# A minibinder against a transcription initiation protein

The target was a transcription initiation protein, possibly a single domain of it: MAKFITIGYGDRAGYESTAEVVREAAHTHDARLREAGAVMGAAGDPVRVRNHDGAGTRTDEGPYMRSDLPVAGFALIEAADIGEATRLVSQTPCAVAQGVVEIWPLTAP

The starting binder: SVFYVYQSGDLVLIYSPYMVILRVEGRLYVKISDDPEEVREGRRELKNELPDNKEAREALEEALR

Backbone model:
């Protein structure tokens, strides 16, 4: 299992324009992703994840550099690899509600 | 838990007594620990080791208060 830091970006307008059933499903899913533990280090190369309206996952390499959406959440998660991390994250509120989630793999330098 | 977020351009700093996450210049640094002194030391190390980024240094200074 590998560890990842996720940073979600989103705003109220995107959240409110997303159907309530989609938002509720994302919050339920998000509640299952919680994890505790100590972590230290620099991250590897990030991935950005979107799944607006729950209509399909899209990924891009690199950090979210635009800054036109505020940070709305963050998490430390465990997954087998970046593919599983992407699937888990694509169902979270920021990914489905007109936002974006950055995934930063935590790897030793 | 209570934590603070500072965000300006591509700079993101998220912190509490038990964590610091700094995203700056396309890179991310993290320290999460049950021991707040380890986290405070991590913030101090980040301030000392960052490239010349005045905004990030000022945000970390504020977090150290």
């Amino acid at each position: 299992m590998a560890k990842f830091i996720t940073i979600g970006y989103g705003d109220r307008a995107g959240y409110e324009s997303t159907a309530e059933v989609v938002r509720e499903a994302a919050h339920t899913h998000d509640a299952r992703l919680r994890e505790a533990g100590a972590v230290m280090g620099a991250a590897g190369d990030p991935v950005r994840v979107r799944n607006h309206d729950g209509a399909g996952t899209r990924t891009d390499e690199g950090p979210y550099m635009r800054s036109d959406l505020p940070v709305a959440g963050f998490a430390l998660i465990e997954a087998a690899d970046i593919g599983e991390a992407t699937r888990l994250v694509s169902q979270t509120p920021c990914a489905v509600a007109q936002g974006v989630v950055e995934i930063w793999p935590l790897t030793a330098p | 838990s209570v934590f603070y977020v500072y965000q300006s351009g591509d700079l993101v700093l998220i912190y509490s007594p038990y964590m610091v996450i700094l995203r700056v210049e396309g890179r991310l640094y993290v320290k999460i620990s049950d021991d707040p002194e380890e986290v405070r030391e991590g913030r101090r190390e980040l301030k000392n080791e960052l490239p010349d980024n005045k905004e990030a240094r000022e945000a970390l200074e504020e977090a150290l208060r």

All structures and binding effects described here were predicted by computation, and none was measured in a laboratory.

## The binder's strands and adjoining loops

In round 1, Tyr29Met/Ile32Asp was predicted to strongly disfavor complex formation. Both positions lay in the binder's fourth strand, where Tyr29 had rested on target Ala42 and Ile32 had formed a backbone hydrogen bond with target Val39. The variant had no reliable bound pose. Losing the ring or placing a charge beside a nonpolar surface could each have been responsible.

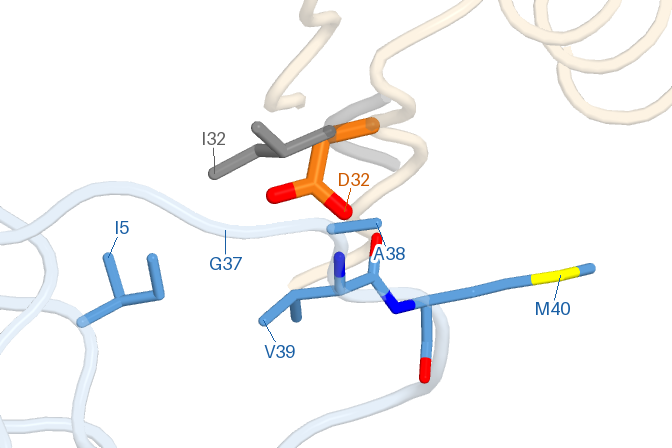
Ile32Asp overlaid on the earlier pose near target Ile5, Val39 and Met40, with the old side chain gray, the new one orange and target residues blue. Each close-up shows one of several predicted models, with close polar atoms joined by dashes; only those that persist from model to model count as bonds in the text.

Round 2, Asp10Met/Val12Phe, probably left the binder holding the target far less tightly. The binder's loop residue Asp10 had lain against target Met65, and Val12, in the second strand, against target Val71. No dependable complex emerged, perhaps because a phenyl ring needed more room than the valine site offered.

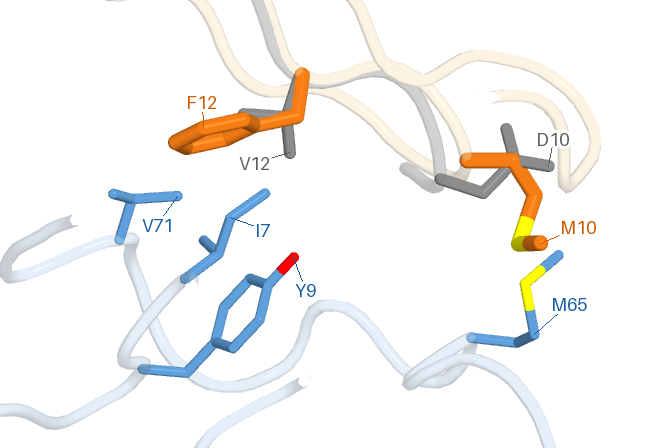
Asp10Met and Val12Phe overlaid on the earlier pose, with target Ile7, Tyr9, Met65 and Val71.

In round 3, the Phe3Leu/Val30Trp variant's predicted affinity sank far below that of the working design, still the starting sequence. Binder Phe3 had met target Phe74, while Val30 sat among target Ile5, Val39 and Leu106 and paired its backbone with Gly41. The variant could not be placed confidently. Tryptophan plausibly forced the paired strands apart, although an aromatic contact at position 3 was removed too.

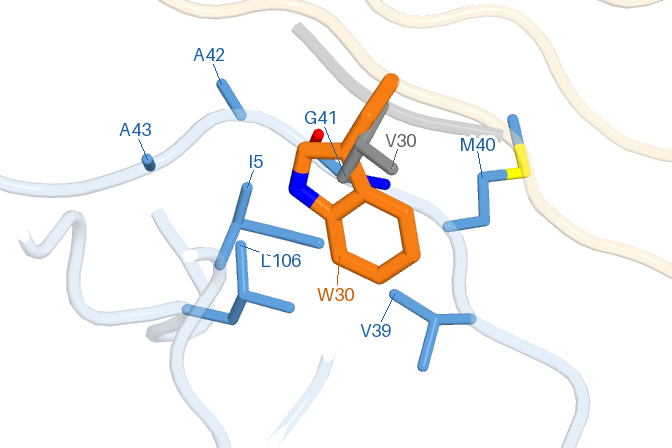
Val30Trp overlaid on the earlier pose, with target Ile5, Val39, Gly41 and Leu106.

## The rim beside target Trp104 and Met40

For round 4's variant, Arg27Gln/Glu45Ser, computed affinity was similar to the working design's, and the edits were not kept. Binder position 27, in the fourth strand, only grazed target Trp104 as either arginine or glutamine. Glu45, in the binder's first helix, had brushed target Met40, whereas serine made no lasting contact. Neither original side chain seemed to contribute much.

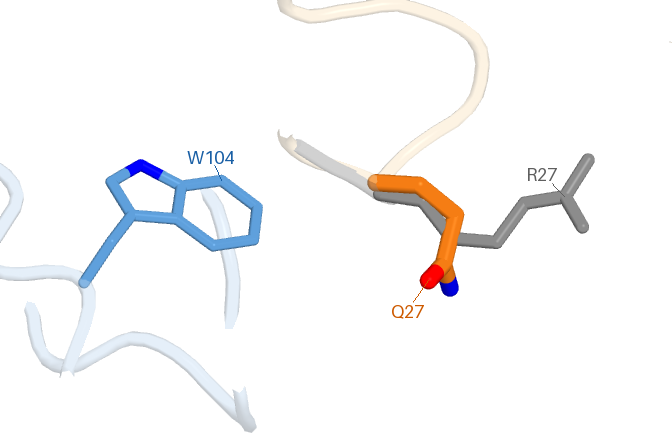
Arg27Gln beside target Trp104.

Arg27Lys/Lys31Ala, in round 5, likely favored complex formation, and it became the working design. Binder Lys27 grazed target Trp104 as arginine had, and Ala31 lay against target Met40 as lysine had. The unchanged contacts did not explain the gain. Alanine may have supplied the nonpolar contact without restraining a long, charged chain, but its effect was not separated from that of Lys27.

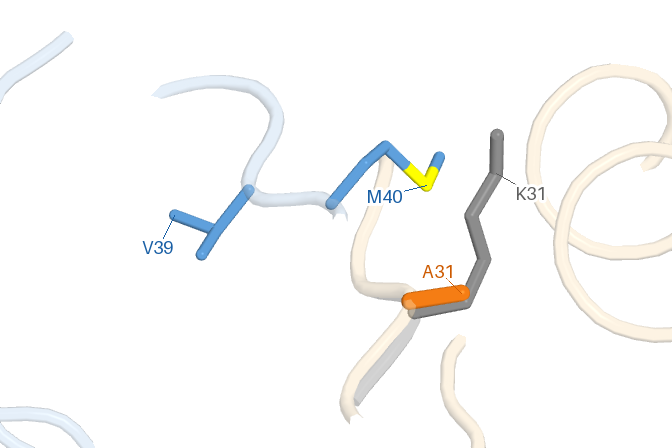
Lys31Ala beside target Val39 and Met40.

## The nonpolar face and its polar edge

In round 6, Phe3Asp/Ile32Leu probably left the binder binding much more weakly. It replaced the binder's ring against target Phe74 with a carboxylate and altered the residue paired with target Val39. No credible pose remained. Aspartate was a poor chemical match for a phenyl ring, and leucine, though nonpolar, lacks the branching near the backbone that suits isoleucine to a strand.

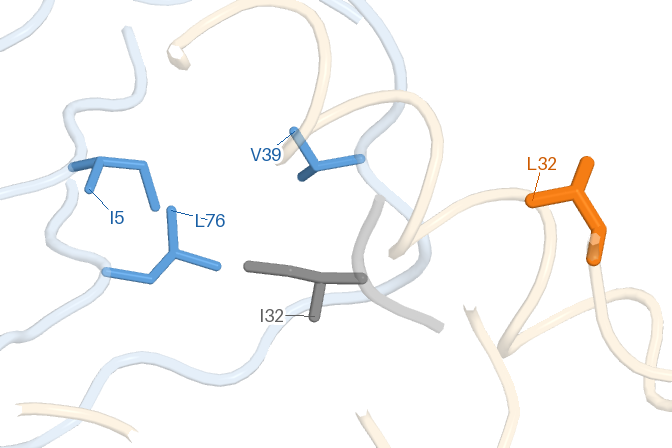
Ile32Leu overlaid on the earlier pose, with target Ile5, Val39 and Leu76.

The predicted affinity of round 7's Arg23Leu/Ile32Asn variant fell well below the working design's. Arg23, in the binder's third strand, had hydrogen-bonded to target Tyr9 and the Tyr64 backbone, formed a salt bridge with Glu102 and leaned on Trp104. Leucine could supply none of those polar interactions, while asparagine made a poor strand residue opposite target Val39. Either might explain why the complex became uncertain.

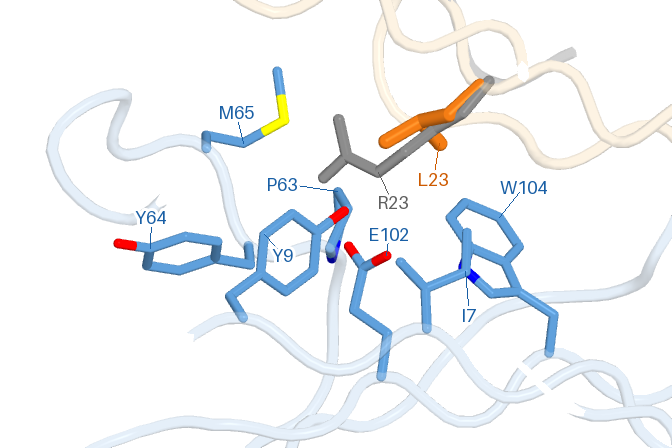
Arg23Leu overlaid on the earlier pose, with target Tyr9, Tyr64, Glu102 and Trp104.

For Phe3Tyr/Val30Ala, in round 8, modelled affinity was higher than the working design's, and both edits were carried forward. Binder Tyr3 preserved the aromatic contact with target Phe74. Ala30 gave up valine's contact with target Leu106 but kept Ile5 and the backbone bond to Gly41. Elsewhere, binder Arg23 reached target Ile7 and binder Ile32 reached target Leu76. A smaller residue may have let the surfaces settle closer, though the tyrosine could also have contributed.

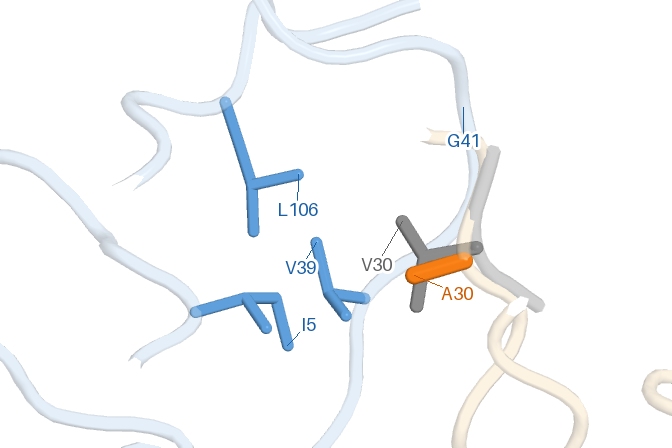
Val30Ala among target Ile5, Val39, Gly41 and Leu106.

Round 9's Val12Tyr/Ala30Val was expected to disfavor complex formation heavily. It put a large ring where binder Val12 had met target Val71 and restored valine over target Ile5 and Gly41. The bound arrangement could no longer be assigned. Since earlier designs had accommodated Val30, suspicion fell more on Tyr12, echoing the phenylalanine of round 2.

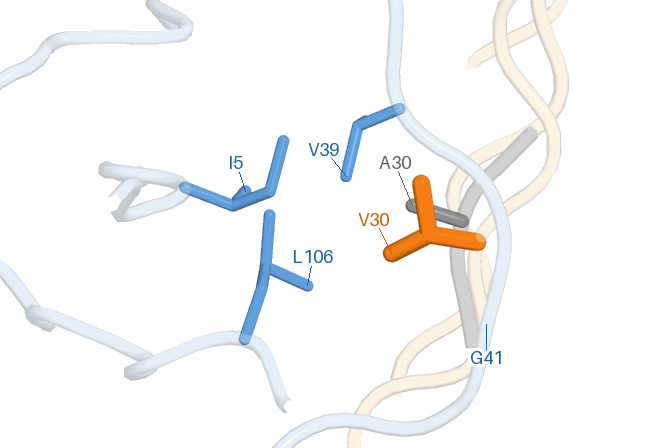
Ala30Val overlaid on the earlier pose, with target Ile5, Val39, Gly41 and Leu106.

## The paired strand and its flanks

In round 10, Leu28Val/Tyr29Leu probably loosened the binder's hold greatly. Binder Leu28 had reached target Ile5, Ala43 and Trp104 while bonding to the Ala43 backbone, and Tyr29 had covered target Ala42. No trustworthy pose was found. Both replacements were nonpolar, so the loss suggested that reach and shape mattered here as well as hydrophobicity.

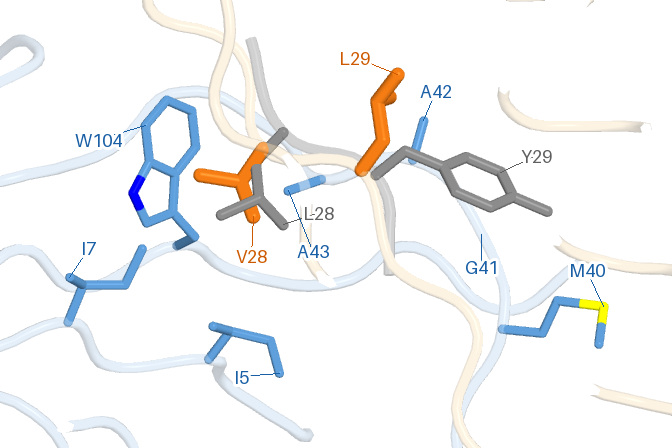
Leu28Val and Tyr29Leu overlaid on the earlier pose, with target Ile5, Ala42, Ala43 and Trp104.

The Asp10Gly/Tyr29Glu variant of round 11 dropped far below the working design in predicted affinity. Glycine removed the binder side chain that had touched target Met65, and glutamate replaced the ring over target Ala42. The pose was again unresolved. A more flexible loop may have hurt, as may the loss of tyrosine's broad face, which methionine and leucine had also lacked.

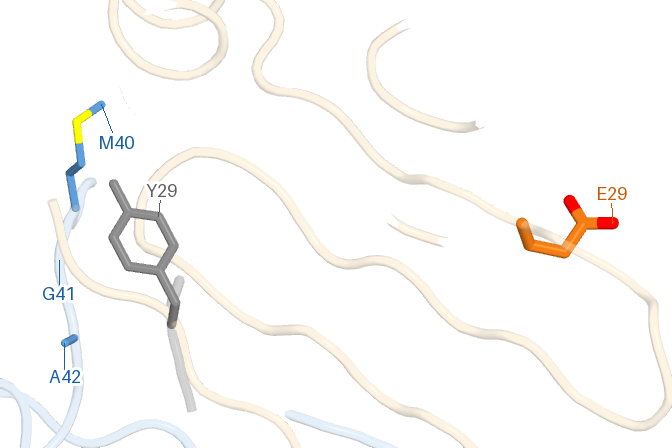
Tyr29Glu overlaid on the earlier pose, with target Met40, Gly41 and Ala42.

For round 12's Lys27Arg/Glu45Ala, computed affinity was much lower than the working design's. Binder Lys27 and Glu45 had made only glancing contact with target Trp104 and Met40, respectively, yet the variant had no convincing pose. The contacts offered no explanation, particularly as Arg27 had been present in the starting complex.

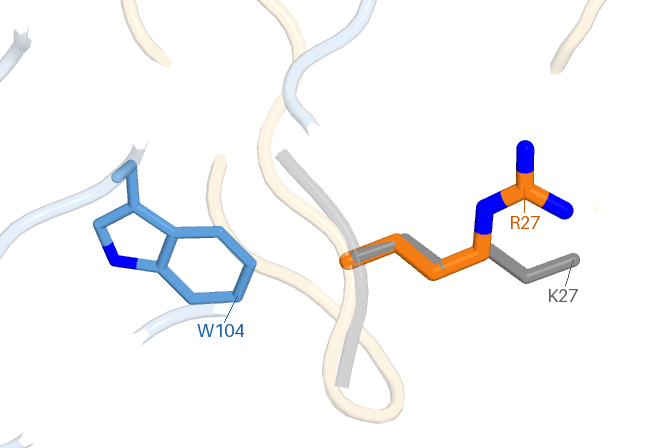
Lys27Arg overlaid on the earlier pose beside target Trp104.

Leu28Gln/Ala30Val, in round 13, likely worked strongly against complex formation. Glutamine brought a polar amide to the binder site enclosed by target Ile5, Ala43 and Trp104, and valine added bulk beside the backbone bond to target Gly41. No stable placement was predicted. Burying the amide may have been costly, but the return to valine could not be cleared of blame.

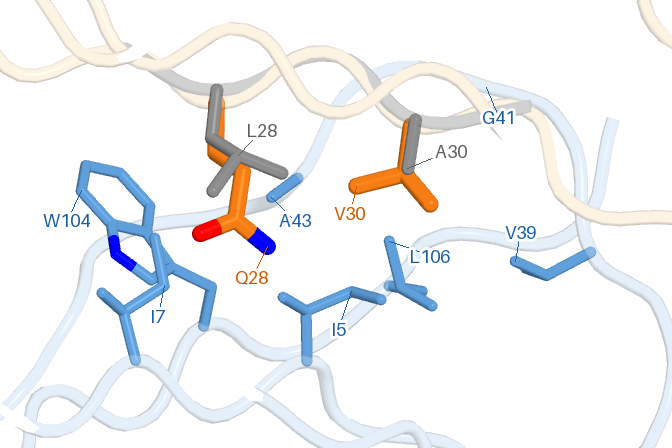
Leu28Gln and Ala30Val overlaid on the earlier pose, with target Ile5, Gly41, Ala43, Trp104 and Leu106.

In round 14, Gly26Ile/Ala31Phe probably left the binder attached far less firmly. The binder's loop residue Gly26 had skimmed target Pro63 and Trp104, and Ala31 had rested on target Met40. The variant lacked a reliable pose. Isoleucine may have resisted a turn that glycine adopted easily, or a rigid ring may have crowded a site that accepted both alanine and flexible lysine.

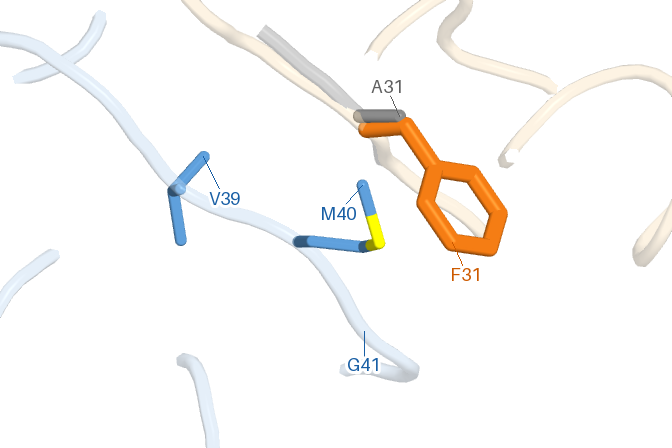
Ala31Phe overlaid on the earlier pose, with target Val39, Met40 and Gly41.

## The Phe74 patch and the binder's outer surface

In round 15, the Tyr3Trp/Lys27Phe variant's expected affinity sank far beneath the working design's. Binder Tyr3 had lain on target Phe74, and Lys27 at the fringe of target Trp104. Although each new ring had a potential aromatic partner, no confident complex formed. Tryptophan may have been too large for its site, or phenylalanine unsuited to a rim position that had accepted polar residues.

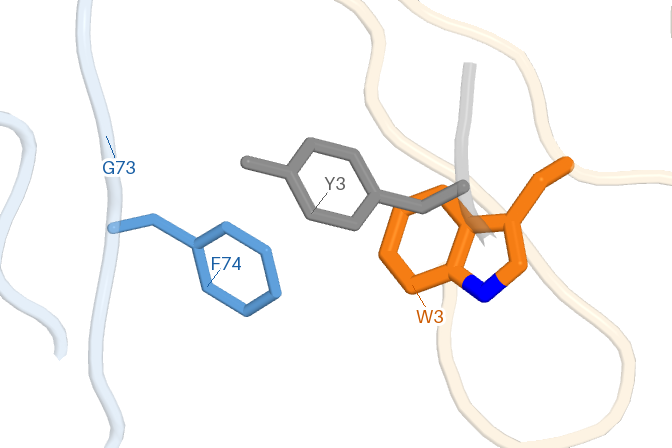
Tyr3Trp overlaid on the earlier pose, with target Gly73 and Phe74.

For Met19Val/Glu45Ala, in round 16, predicted affinity was higher, and this variant became the working design. Val19, in the binder's third strand, kept methionine's contact with target Phe74, while Ala45 lost the faint touch on target Met40. Binder Arg23 gained packing against target Glu102 but left Ile7, and binder Gln7 stopped packing against target Val71.

Valine's preference for strands and alanine's for helices may have steadied the fold. Glu45Ala had also appeared in the much weaker variant of round 12, so its effect could not be read apart from its companion edit.

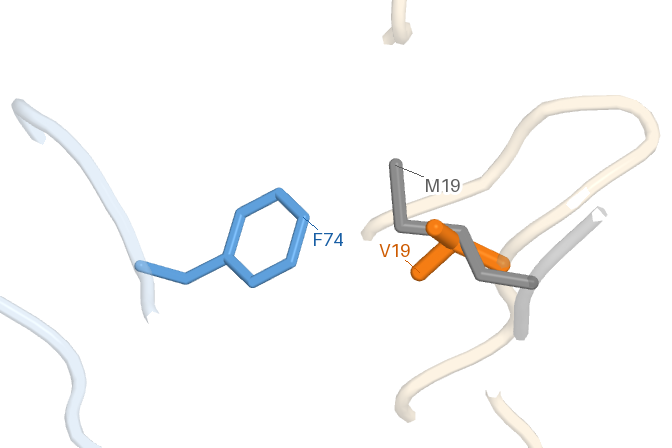
Met19Val beside target Phe74.

Pro51Lys/Arg65Lys, in round 17, was predicted to disfavor complex formation sharply. Neither of these binder loop residues had made sustained contact with the target, so the contacts could not account for the loss of a dependable pose. An indirect effect of removing proline's backbone constraint was possible.

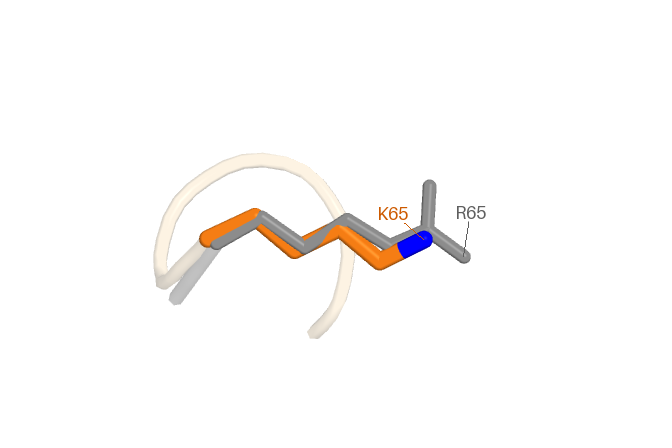
Arg65Lys overlaid on the earlier pose, with no target residue close enough to be drawn.

In round 18, Asp52Gly/Lys54Pro probably left the binder binding about as tightly as before, and it was not adopted. Binder position 52 lay in a loop and position 54 in the second helix. Neither engaged the target steadily before or after, consistent with the lack of effect.

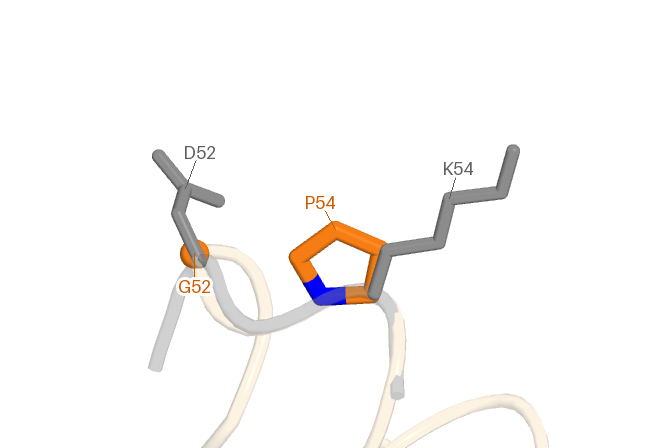
Asp52Gly and Lys54Pro, with no target residue close enough to be drawn.

## What the target wants from a binder

The best design was that of round 16, carrying Phe3Tyr/Met19Val/Arg27Lys/Val30Ala/Lys31Ala/Glu45Ala. It had a confidently modelled interface and was predicted to bind far better than the start.

Its sequence: SVYYVYQSGDLVLIYSPYVVILRVEGKLYAAISDDPEEVREGRRALKNELPDNKEAREALEEALR

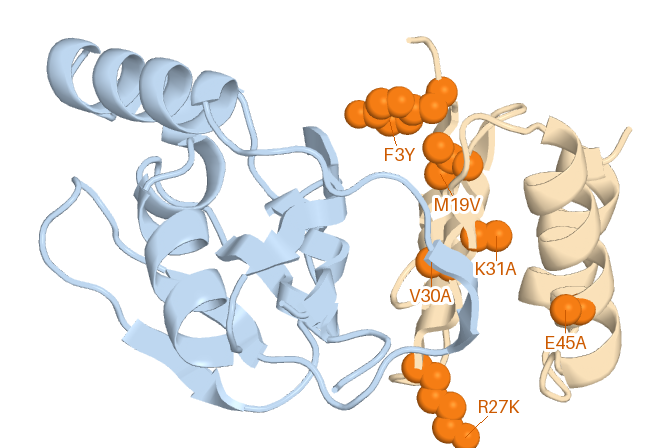
The final complex, with the target pale blue, the binder pale orange and side chains that differ from the start as orange spheres.

The predictions favored a binder strand paired along the target's, with Leu28, Ala30 and Ile32 hydrogen-bonded through their backbones to target Ala43, Gly41 and Val39. Along it, they favored leucine reaching toward target Ile5 and Trp104, tyrosine at 29 over target Gly41 and Ala42, small residues at 30 and 31, and isoleucine against target Val39 and Leu76.

Beside that strand, the favored designs covered target Phe74 with a single aromatic ring at binder position 3 and the aliphatic residues at 14, 19 and 21. Compact valines at 5 and 12 met target Val71, and Asp10 lay against target Met65. Binder Arg23 supplied polar bonds to target Tyr9, Tyr64 and Glu102, while Gln7, never edited, bonded to the backbones of target Leu69 and Val71.

The predictions disfavored variants with rings at binder positions 12, 27, 30 or 31, polar residues at 28 or 32, or replacements for Arg23, Gly26, Tyr29 or Pro51. Because every round changed two residues, these preferences remained inferences. Overall, they pointed to preserving the backbone pairing and polar bonds and fitting modest side chains closely, rather than adding hydrophobic bulk.